# Reading a Nanobody Interface, One Change at a Time

The target here is the SbtR-like C-terminal domain of a transcriptional regulator from Streptosporangiales, and the binder is a nanobody of 121 residues. The structures are computed models, and whether each change helps, hurts or does nothing was also judged by computation, not measured. Whether any of these designs really binds is unknown.

Target sequence: MERGVEAAEAGLAEADPWAGLELYIRTCVGFRSGALAPVAGTIEVTDEMWRTARRATELADRLISRAREAGVLRSDATTLDVSLLMEQFSRPAPGTPGPEDQHVTQRLLVIALDGLRAPGTSELPGEPPNLEWY

Starting binder sequence: QVQLQESGGGLVQAGGSLRLSCAASGRTSRIDAMGWFRQAPGKEREFVAAINWSDGSTNYADSVKGRFTISRDNAKNTVYLQMNSLKPEDTAVYYCAALFVFASGVGKFYWGQGTQVTVSS

Residues are numbered sequentially along each chain, so the nanobody numbers may differ from antibody schemes.

In the starting model, the nanobody's long CDR3 loop does most of the work. Its Leu99 lies against the target's Met1, Met49 and Trp50, while Phe102 reaches the target's Leu80, Leu84, Leu131 and Tyr134. Between those greasy patches, binder Ser104 hydrogen-bonds to target Tyr24 and Ser83, and the backbone of binder Ala103 bonds to target Glu87. Binder Lys108 forms a salt bridge with target Glu132. CDR1 adds a salt bridge from Arg30 to target Glu87, and CDR2 sits over target residues 43 to 50.

Each mutant below is compared with the parent sequence, meaning the best design so far. Try guessing before you read each prediction.

## 1. Gly35 to Lys, Gly105 to Tyr

How does changing Gly35 to Lys and Gly105 to Tyr affect affinity for the target?

Prediction: it probably lowers it, by a large margin. Gly35, in CDR1, only grazes target Trp50, and Gly105, in CDR3, lightly touches target Gly4, Ala53 and Ala56. With both replaced, the model offers no pose it can trust. A likely reason is size: two long side chains arrive where there were none. The parent sequence stays as it was.

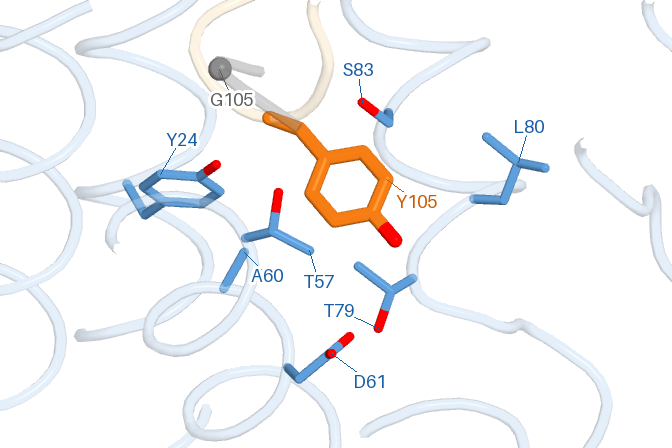
The change Gly105 to Tyr, with the old residue in gray, the new one in orange and target residues including Tyr24, Thr57 and Leu80 in blue. Throughout, dashed lines are the polar contacts of just the one model drawn; the text goes by what most predictions agree on, which may be fewer bonds.

## 2. Asp32 to Glu, Ala103 to Tyr

What would you expect if Asp32 to Glu and Ala103 to Tyr were applied to the binder and modelled against the target?

Prediction: expect weaker binding, likely. In CDR1, Asp32 rests on target Ile43, and Glu32 loses that contact. In CDR3, Tyr103 keeps the backbone bond to target Glu87, and its side chain adds hydrogen bonds to the backbone of target Cys28 and Arg32. Yet neighbors suffer: binder Ala50 leaves target Trp50, and Ser104 loses its backbone bond to target Tyr24. Perhaps the bulky ring costs more than it brings. The parent sequence is kept.

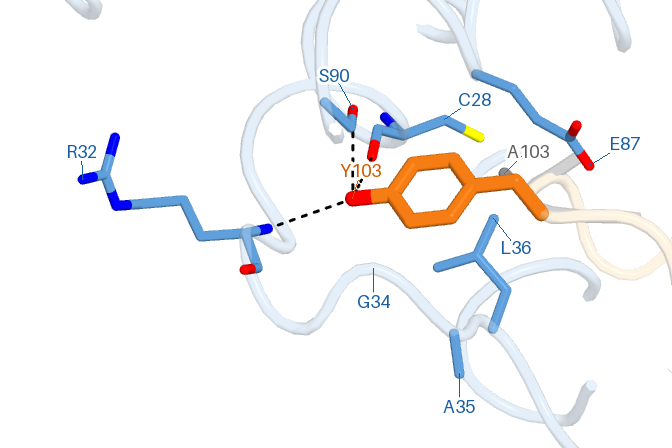
The change Ala103 to Tyr, near target residues Cys28, Arg32, Glu87 and Ser90.

## 3. Ile51 to Phe, Val101 to Trp, Ala103 to Thr

How do Ile51 to Phe, Val101 to Trp and Ala103 to Thr alter the way the binder recognises the target?

Prediction: recognition probably worsens. Phe51, in CDR2, finds no lasting contact. In CDR3, Trp101 settles on target Met1 and Met49, and Thr103 adds a side-chain hydrogen bond to target Glu87. Against these gains, binder Arg30 loses its salt bridge with target Glu87, while Ala33 and Ala50 slide from target Met49 and Trp50 toward Val45. The larger side chains may be nudging the binder off its original footing, but the three effects can't be separated. The parent sequence is unchanged.

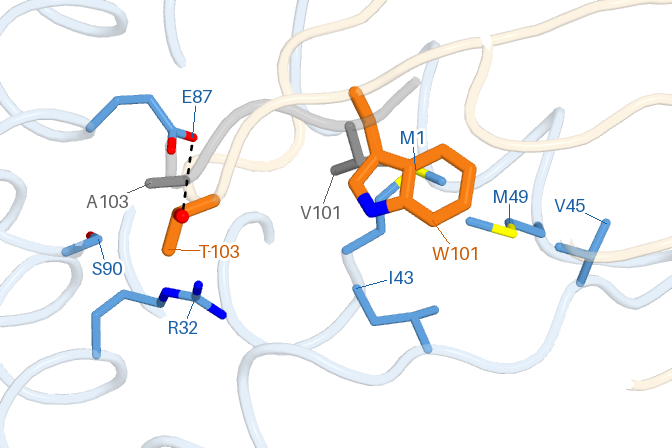
The changes Val101 to Trp and Ala103 to Thr, near target residues Met1, Arg32, Met49 and Glu87.

## 4. Arg30 to His, Ser104 to Tyr

How does combining Arg30 to His with Ser104 to Tyr change affinity for the target?

Prediction: it probably lowers it, and the drop is large. In the parent sequence, CDR1 residue Arg30 pairs with target Glu87, and CDR3 residue Ser104 bonds to target Tyr24 and Ser83 while touching Met86. The mutant has no reliable modelled interface, so its new contacts can't be read. Tyrosine is far larger than serine, which may be too much for a spot this closely held. The parent sequence carries on.

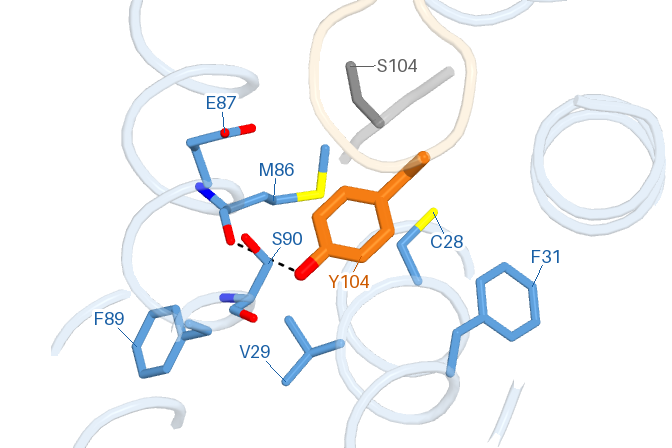
The change Ser104 to Tyr, near target residues Cys28, Met86, Glu87 and Ser90.

## 5. Leu99 to Asn, Ala103 to Pro

What would you expect if Leu99 to Asn and Ala103 to Pro were made together in CDR3?

Prediction: expect much weaker binding, probably. Leu99 covers target Met1, Met49 and Trp50, and Ala103 bonds through its backbone to target Glu87. No dependable pose emerges for the mutant. Asparagine is polar where leucine met a greasy surface, and that mismatch may contribute, although proline's stiffer backbone could matter just as much. The parent sequence remains.

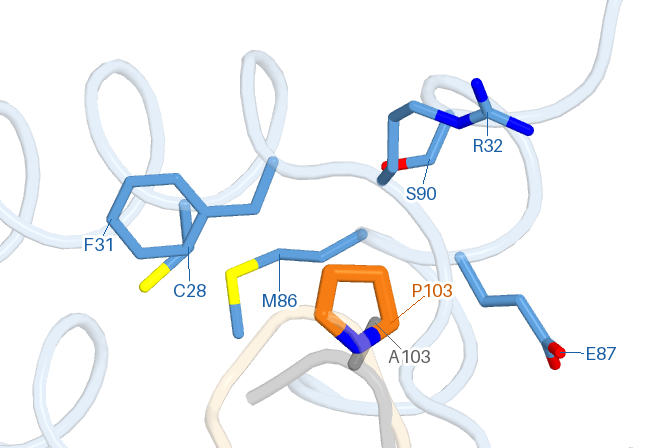
The change Ala103 to Pro, near target residues Cys28, Arg32, Glu87 and Ser90.

## 6. Leu99 to Tyr, Ser104 to Arg

How do Leu99 to Tyr and Ser104 to Arg alter the way the binder recognises the target?

Prediction: recognition is expected to worsen greatly. Leu99 again starts on target Met1, Met49 and Trp50, and Ser104 on Tyr24, Ser83 and Met86. After the changes, the modelled complex is too uncertain to interpret. Both new side chains are bigger than the ones they replace, and Arg104 also brings a charge, so crowding is a reasonable guess. Neither change can be blamed alone, and neither is carried forward.

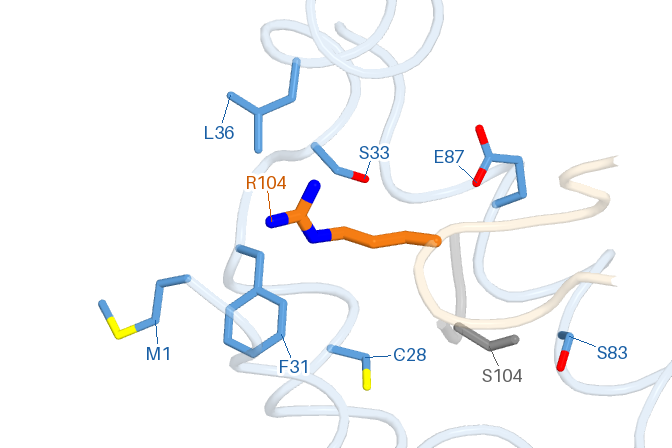
The change Ser104 to Arg, near target residues Cys28, Phe31, Ser83 and Glu87.

## 7. Arg30 to Glu, Phe109 to Asp, Tyr110 to Phe

How does the trio Arg30 to Glu, Phe109 to Asp and Tyr110 to Phe change affinity for the target?

Prediction: it probably raises it. The contacts don't explain why. Glu30, in CDR1, gives up the salt bridge with target Glu87. At the end of CDR3, Asp109 leaves target Ala53 and Arg54 and only grazes Trp50, while Phe110 loses the side-chain hydrogen bond to the backbone of target Tyr134. The one new contact is binder Ala33 on target Trp50. With three changes made at once, none can claim the credit. All three enter the new parent sequence.

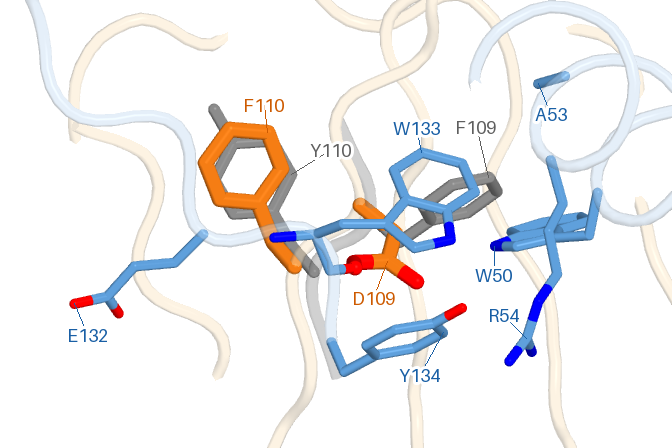
The changes Phe109 to Asp and Tyr110 to Phe, near target residues Trp50, Ala53, Arg54 and Tyr134.

## 8. Ala98 to Tyr, Gly105 to Tyr, Asp109 to Tyr

What would you expect if Ala98, Gly105 and Asp109, all in CDR3, each became Tyr?

Prediction: expect far weaker binding, likely. In the parent sequence these three residues make only light contact, Ala98 and Asp109 with target Trp50, and Gly105 with target Gly4, Ala53, Ala56 and Thr57. The mutant yields no believable pose. Three large rings entering one loop may simply need more room than the interface has. The parent sequence holds.

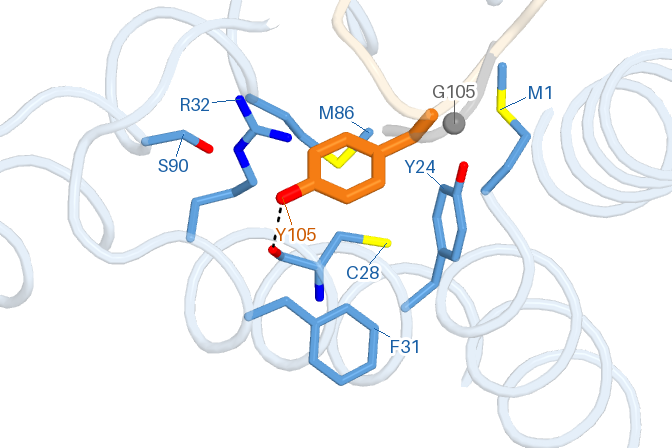
The change Gly105 to Tyr, near target residues Met1, Tyr24, Cys28 and Met86.

## 9. Val106 to Phe, Asp109 to Asn

How do Val106 to Phe and Asp109 to Asn alter the way the binder recognises the target?

Prediction: recognition probably worsens, and badly. Val106 sits in CDR3 against target Thr57, while Asp109 brushes target Trp50. With both altered, the model can't place the binder convincingly. Phenylalanine's ring is much bulkier than valine, which may be more than the space by Thr57 allows, though the loss of charge at 109 isn't ruled out. Both changes are dropped.

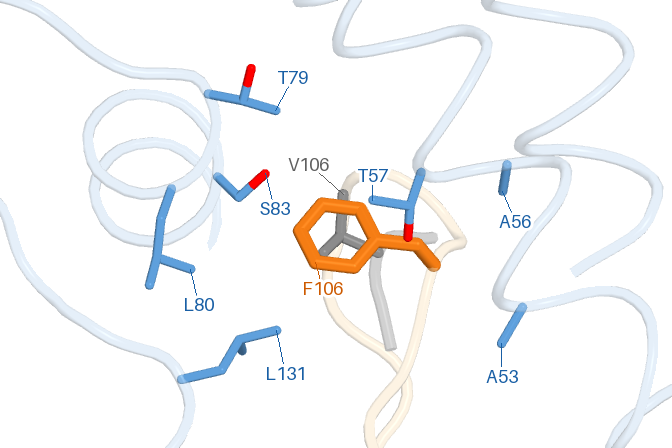
The change Val106 to Phe, near target residues Ala56, Thr57, Thr79 and Leu80.

## 10. Leu99 to Arg, Ser104 to Asn

How does pairing Leu99 to Arg with Ser104 to Asn change affinity for the target?

Prediction: it probably lowers it a great deal. This time the contacts can be read. Arg99 stays on target Met49 and Trp50 and adds a side-chain hydrogen bond to the backbone of Met49, but it leaves Ala53. Asn104 bonds through its side chain to target Tyr24 and Ser83, replacing the backbone bond to Tyr24. Binder Gly107 also loses its backbone bond to target Thr57. A charged arginine on a greasy Met-Trp surface may be the costly part. The parent sequence stays.

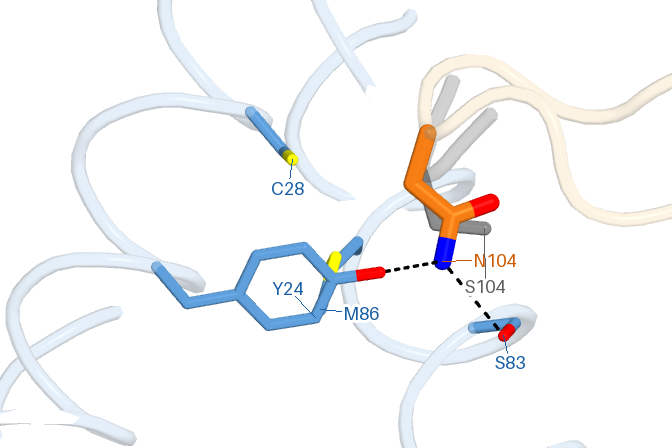
The change Ser104 to Asn, near target residues Tyr24, Cys28, Ser83 and Met86.

## 11. Leu99 to Phe, Ala103 to Arg

What would you expect if Leu99 to Phe and Ala103 to Arg were introduced together?

Prediction: expect a large loss of binding, probably. Leu99 lies on target Met49, Trp50 and Ala53. Ala103 touches target Arg32 and holds Glu87 through its backbone. No trustworthy interface survives in the mutant. Arg103 would put a long, positively charged side chain near target Arg32, so repulsion or crowding is plausible. Phe99 is greasy like leucine but differently shaped, and its share is unknown. The parent sequence is retained.

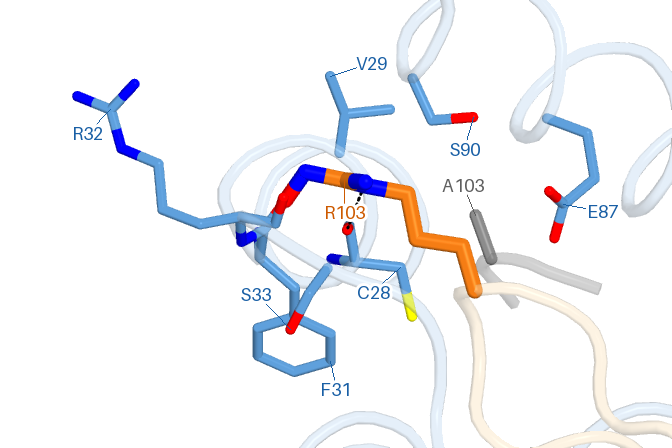
The change Ala103 to Arg, near target residues Cys28, Arg32, Glu87 and Ser90.

## 12. Val106 to Thr, Asp109 to Phe

How do Val106 to Thr and Asp109 to Phe alter the way the binder recognises the target?

Prediction: recognition is likely to worsen by a wide margin. Thr106 still touches target Thr57 and adds Ala56. Phe109, the residue found in the starting design, regains target Trp50, Ala53 and Arg54. But the whole pose shifts: binder Ala33 leaves target Met49 and Trp50, and Ser104 loses its backbone bond to target Tyr24. Local gains seem not to repay that movement, and which change drives it is unclear. The parent sequence goes on unchanged.

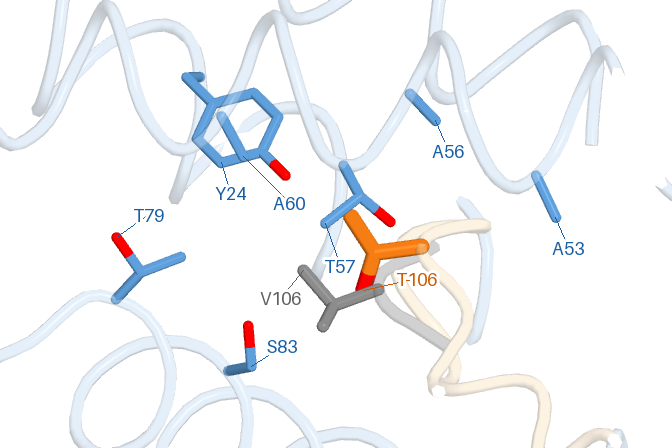
The change Val106 to Thr, near target residues Tyr24, Ala56, Thr57 and Thr79.

## 13. Ala33 to Val, Gly35 to Arg, Phe100 to Asn

How does combining Ala33 to Val, Gly35 to Arg and Phe100 to Asn change affinity for the target?

Prediction: it probably lowers it sharply. In CDR1, Ala33 rests on target Met49 and Trp50, and Gly35 just reaches Trp50. Phe100, in CDR3, lightly touches target Glu87. The model finds no settled arrangement for the mutant. As with lysine in the first mutant, Arg35 places a long, charged side chain where glycine had none, a plausible source of trouble. None of the three is kept.

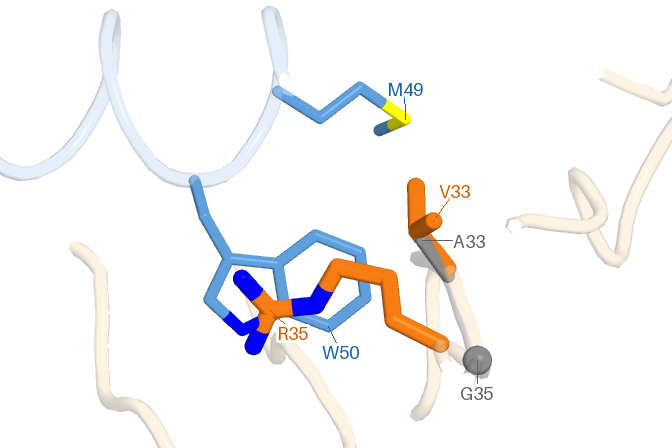
The changes Ala33 to Val and Gly35 to Arg, laid onto the earlier design's pose, near target residues Met49 and Trp50.

## 14. Phe102 to Leu, Ser104 to Asn

What would you expect if Phe102 to Leu and Ser104 to Asn were applied to CDR3?

Prediction: expect roughly unchanged binding. Leu102 keeps target Leu84 and Glu87, trading Leu80 for Ser83. Asn104 again uses its side chain to bond to target Tyr24 and Ser83. Leucine is still greasy, which may be why it stands in well for phenylalanine. Asn104 also appeared in mutant 10, so its tolerance here shifts suspicion there toward Arg99, without proving it. With no predicted gain, the parent sequence stays.

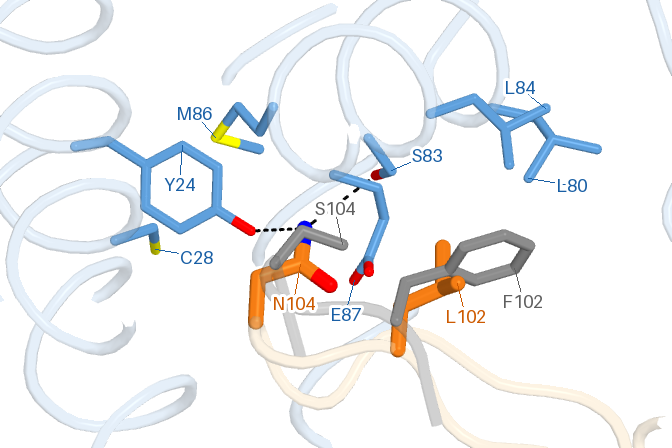
The changes Phe102 to Leu and Ser104 to Asn, near target residues Tyr24, Ser83, Leu84 and Glu87.

## 15. Ala103 to Tyr, Ser104 to Trp, Gly105 to Trp

How do Ala103 to Tyr, Ser104 to Trp and Gly105 to Trp alter the way the binder recognises the target?

Prediction: recognition probably worsens severely. These neighbors form the middle of CDR3, where Ala103 bonds to target Glu87, Ser104 bonds to Tyr24 and Ser83, and Gly105 passes close to target Gly4 and Ala56. The mutant's pose can't be relied on. Three small residues become three large aromatic ones, and the tight fit probably can't absorb them. The parent sequence survives.

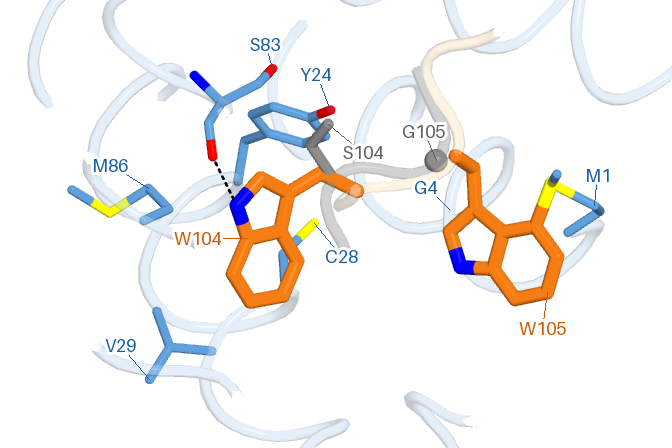
The changes Ser104 to Trp and Gly105 to Trp, near target residues Gly4, Tyr24, Ser83 and Met86.

## 16. Phe102 to Thr, Ala103 to Val, Ser104 to Gln

How does the set Phe102 to Thr, Ala103 to Val and Ser104 to Gln change affinity for the target?

Prediction: it probably lowers it. Thr102 gains a hydrogen bond to target Ser83 but abandons Leu80 and Leu84. Val103 keeps the backbone bond to target Glu87. Gln104 still bonds to target Ser83 but no longer to Tyr24. The small, polar Thr102 may fill the greasy patch poorly, something Leu102 managed in mutant 14, though the other two changes could contribute. The parent sequence is kept.

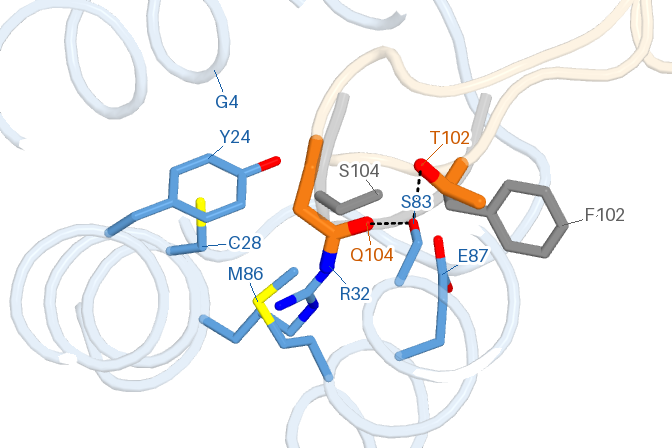
The changes Phe102 to Thr and Ser104 to Gln, near target residues Tyr24, Cys28, Ser83 and Glu87.

## 17. Leu99 to Pro, Val101 to Leu

What would you expect if Leu99 to Pro and Val101 to Leu were made in CDR3?

Prediction: expect much weaker binding, likely. Pro99 still touches target Met49 and Trp50 but not Ala53, which Leu101 now reaches while holding on to Met1. Further along the loop, Ser104 no longer sits against target Ser83 and Met86, and in CDR1 Ala33 leaves Trp50. Proline's rigid backbone may disturb the loop beyond its own position. Neither change is adopted.

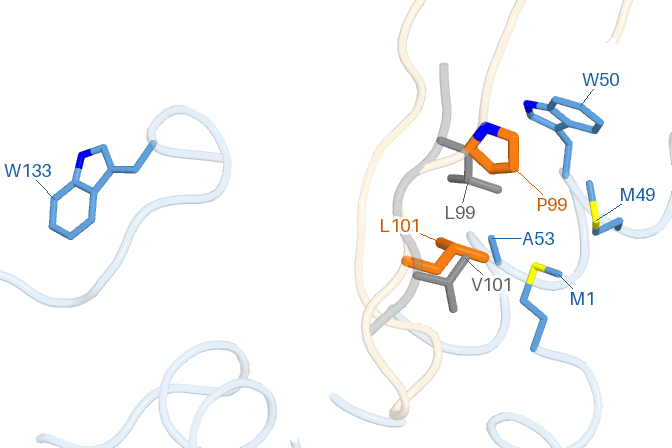
The changes Leu99 to Pro and Val101 to Leu, near target residues Met1, Met49, Trp50 and Ala53.

## 18. Asn52 to Gln, Val106 to Leu

How do Asn52 to Gln and Val106 to Leu alter the way the binder recognises the target?

Prediction: recognition probably improves. In CDR2, Asn52 barely reaches target Met49, whereas the longer Gln52 rests firmly on it. In CDR3, Leu106 keeps target Thr57 and extends to Thr79. Binder Phe102 swaps target Leu80 for Leu131, and Gly107 loses its backbone bond to Thr57. The extra reach of both side chains may outweigh that loss, but their shares can't be divided. Both changes join the parent sequence.

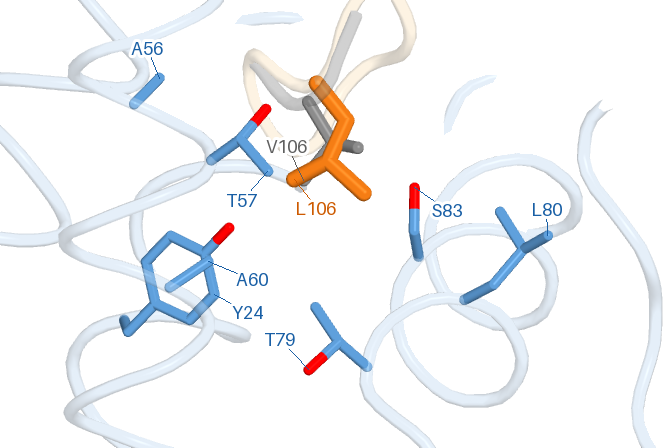
The change Val106 to Leu, near target residues Ala56, Thr57, Thr79 and Leu80.

## The final design

The best design overall is this last mutant. It carries Arg30 to Glu, Asn52 to Gln, Val106 to Leu, Phe109 to Asp and Tyr110 to Phe, and it is predicted to bind far better than the starting design.

Final binder sequence: QVQLQESGGGLVQAGGSLRLSCAASGRTSEIDAMGWFRQAPGKEREFVAAIQWSDGSTNYADSVKGRFTISRDNAKNTVYLQMNSLKPEDTAVYYCAALFVFASGLGKDFWGQGTQVTVSS

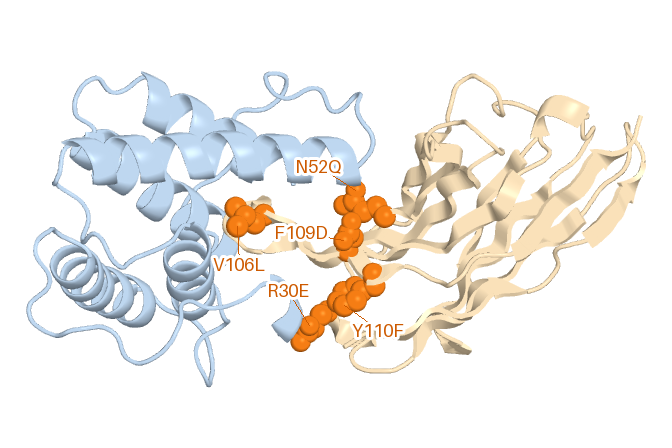
The whole final complex, with the target in pale blue, the binder in pale orange and the side chains that differ from the start as orange spheres.

## What this target wants from a binder

The predictions favor a greasy anchor at binder position 99, over target Met49 and Trp50. Leucine is the choice there: Asn, Tyr, Arg, Phe and Pro all came with large predicted losses, though always alongside another change. Position 102 also wants a greasy side chain, near target Leu84. Phenylalanine serves, leucine looks comparable, and threonine appeared only in a weaker combination.

The middle of CDR3 should stay small. Alanine at 103 keeps a backbone bond to target Glu87, and every replacement came in a mutant predicted to be weaker. Serine at 104 suits target Tyr24 and Ser83. Asparagine may be tolerated, but Tyr, Arg and Trp belonged to mutants with large losses. Glycine is best left alone at 105, and at 35 in CDR1.

Position 106 favors a medium-sized greasy side chain by target Thr57 and Thr79. Leucine came with a gain, while Phe and Thr came with large losses. At 52, glutamine's reach to target Met49 looks useful, although it arrived together with Leu106. Lys108 was never changed, and its salt bridge with target Glu132 is worth keeping.

Glu30, Asp109 and Phe110 arrived together in a better mutant, so keep them as a set, without assuming that each one helps. Above all, avoid bulky or charged side chains where the loop runs close to the target. New contacts alone are no guarantee: several mutants gained them and were still predicted to bind less well.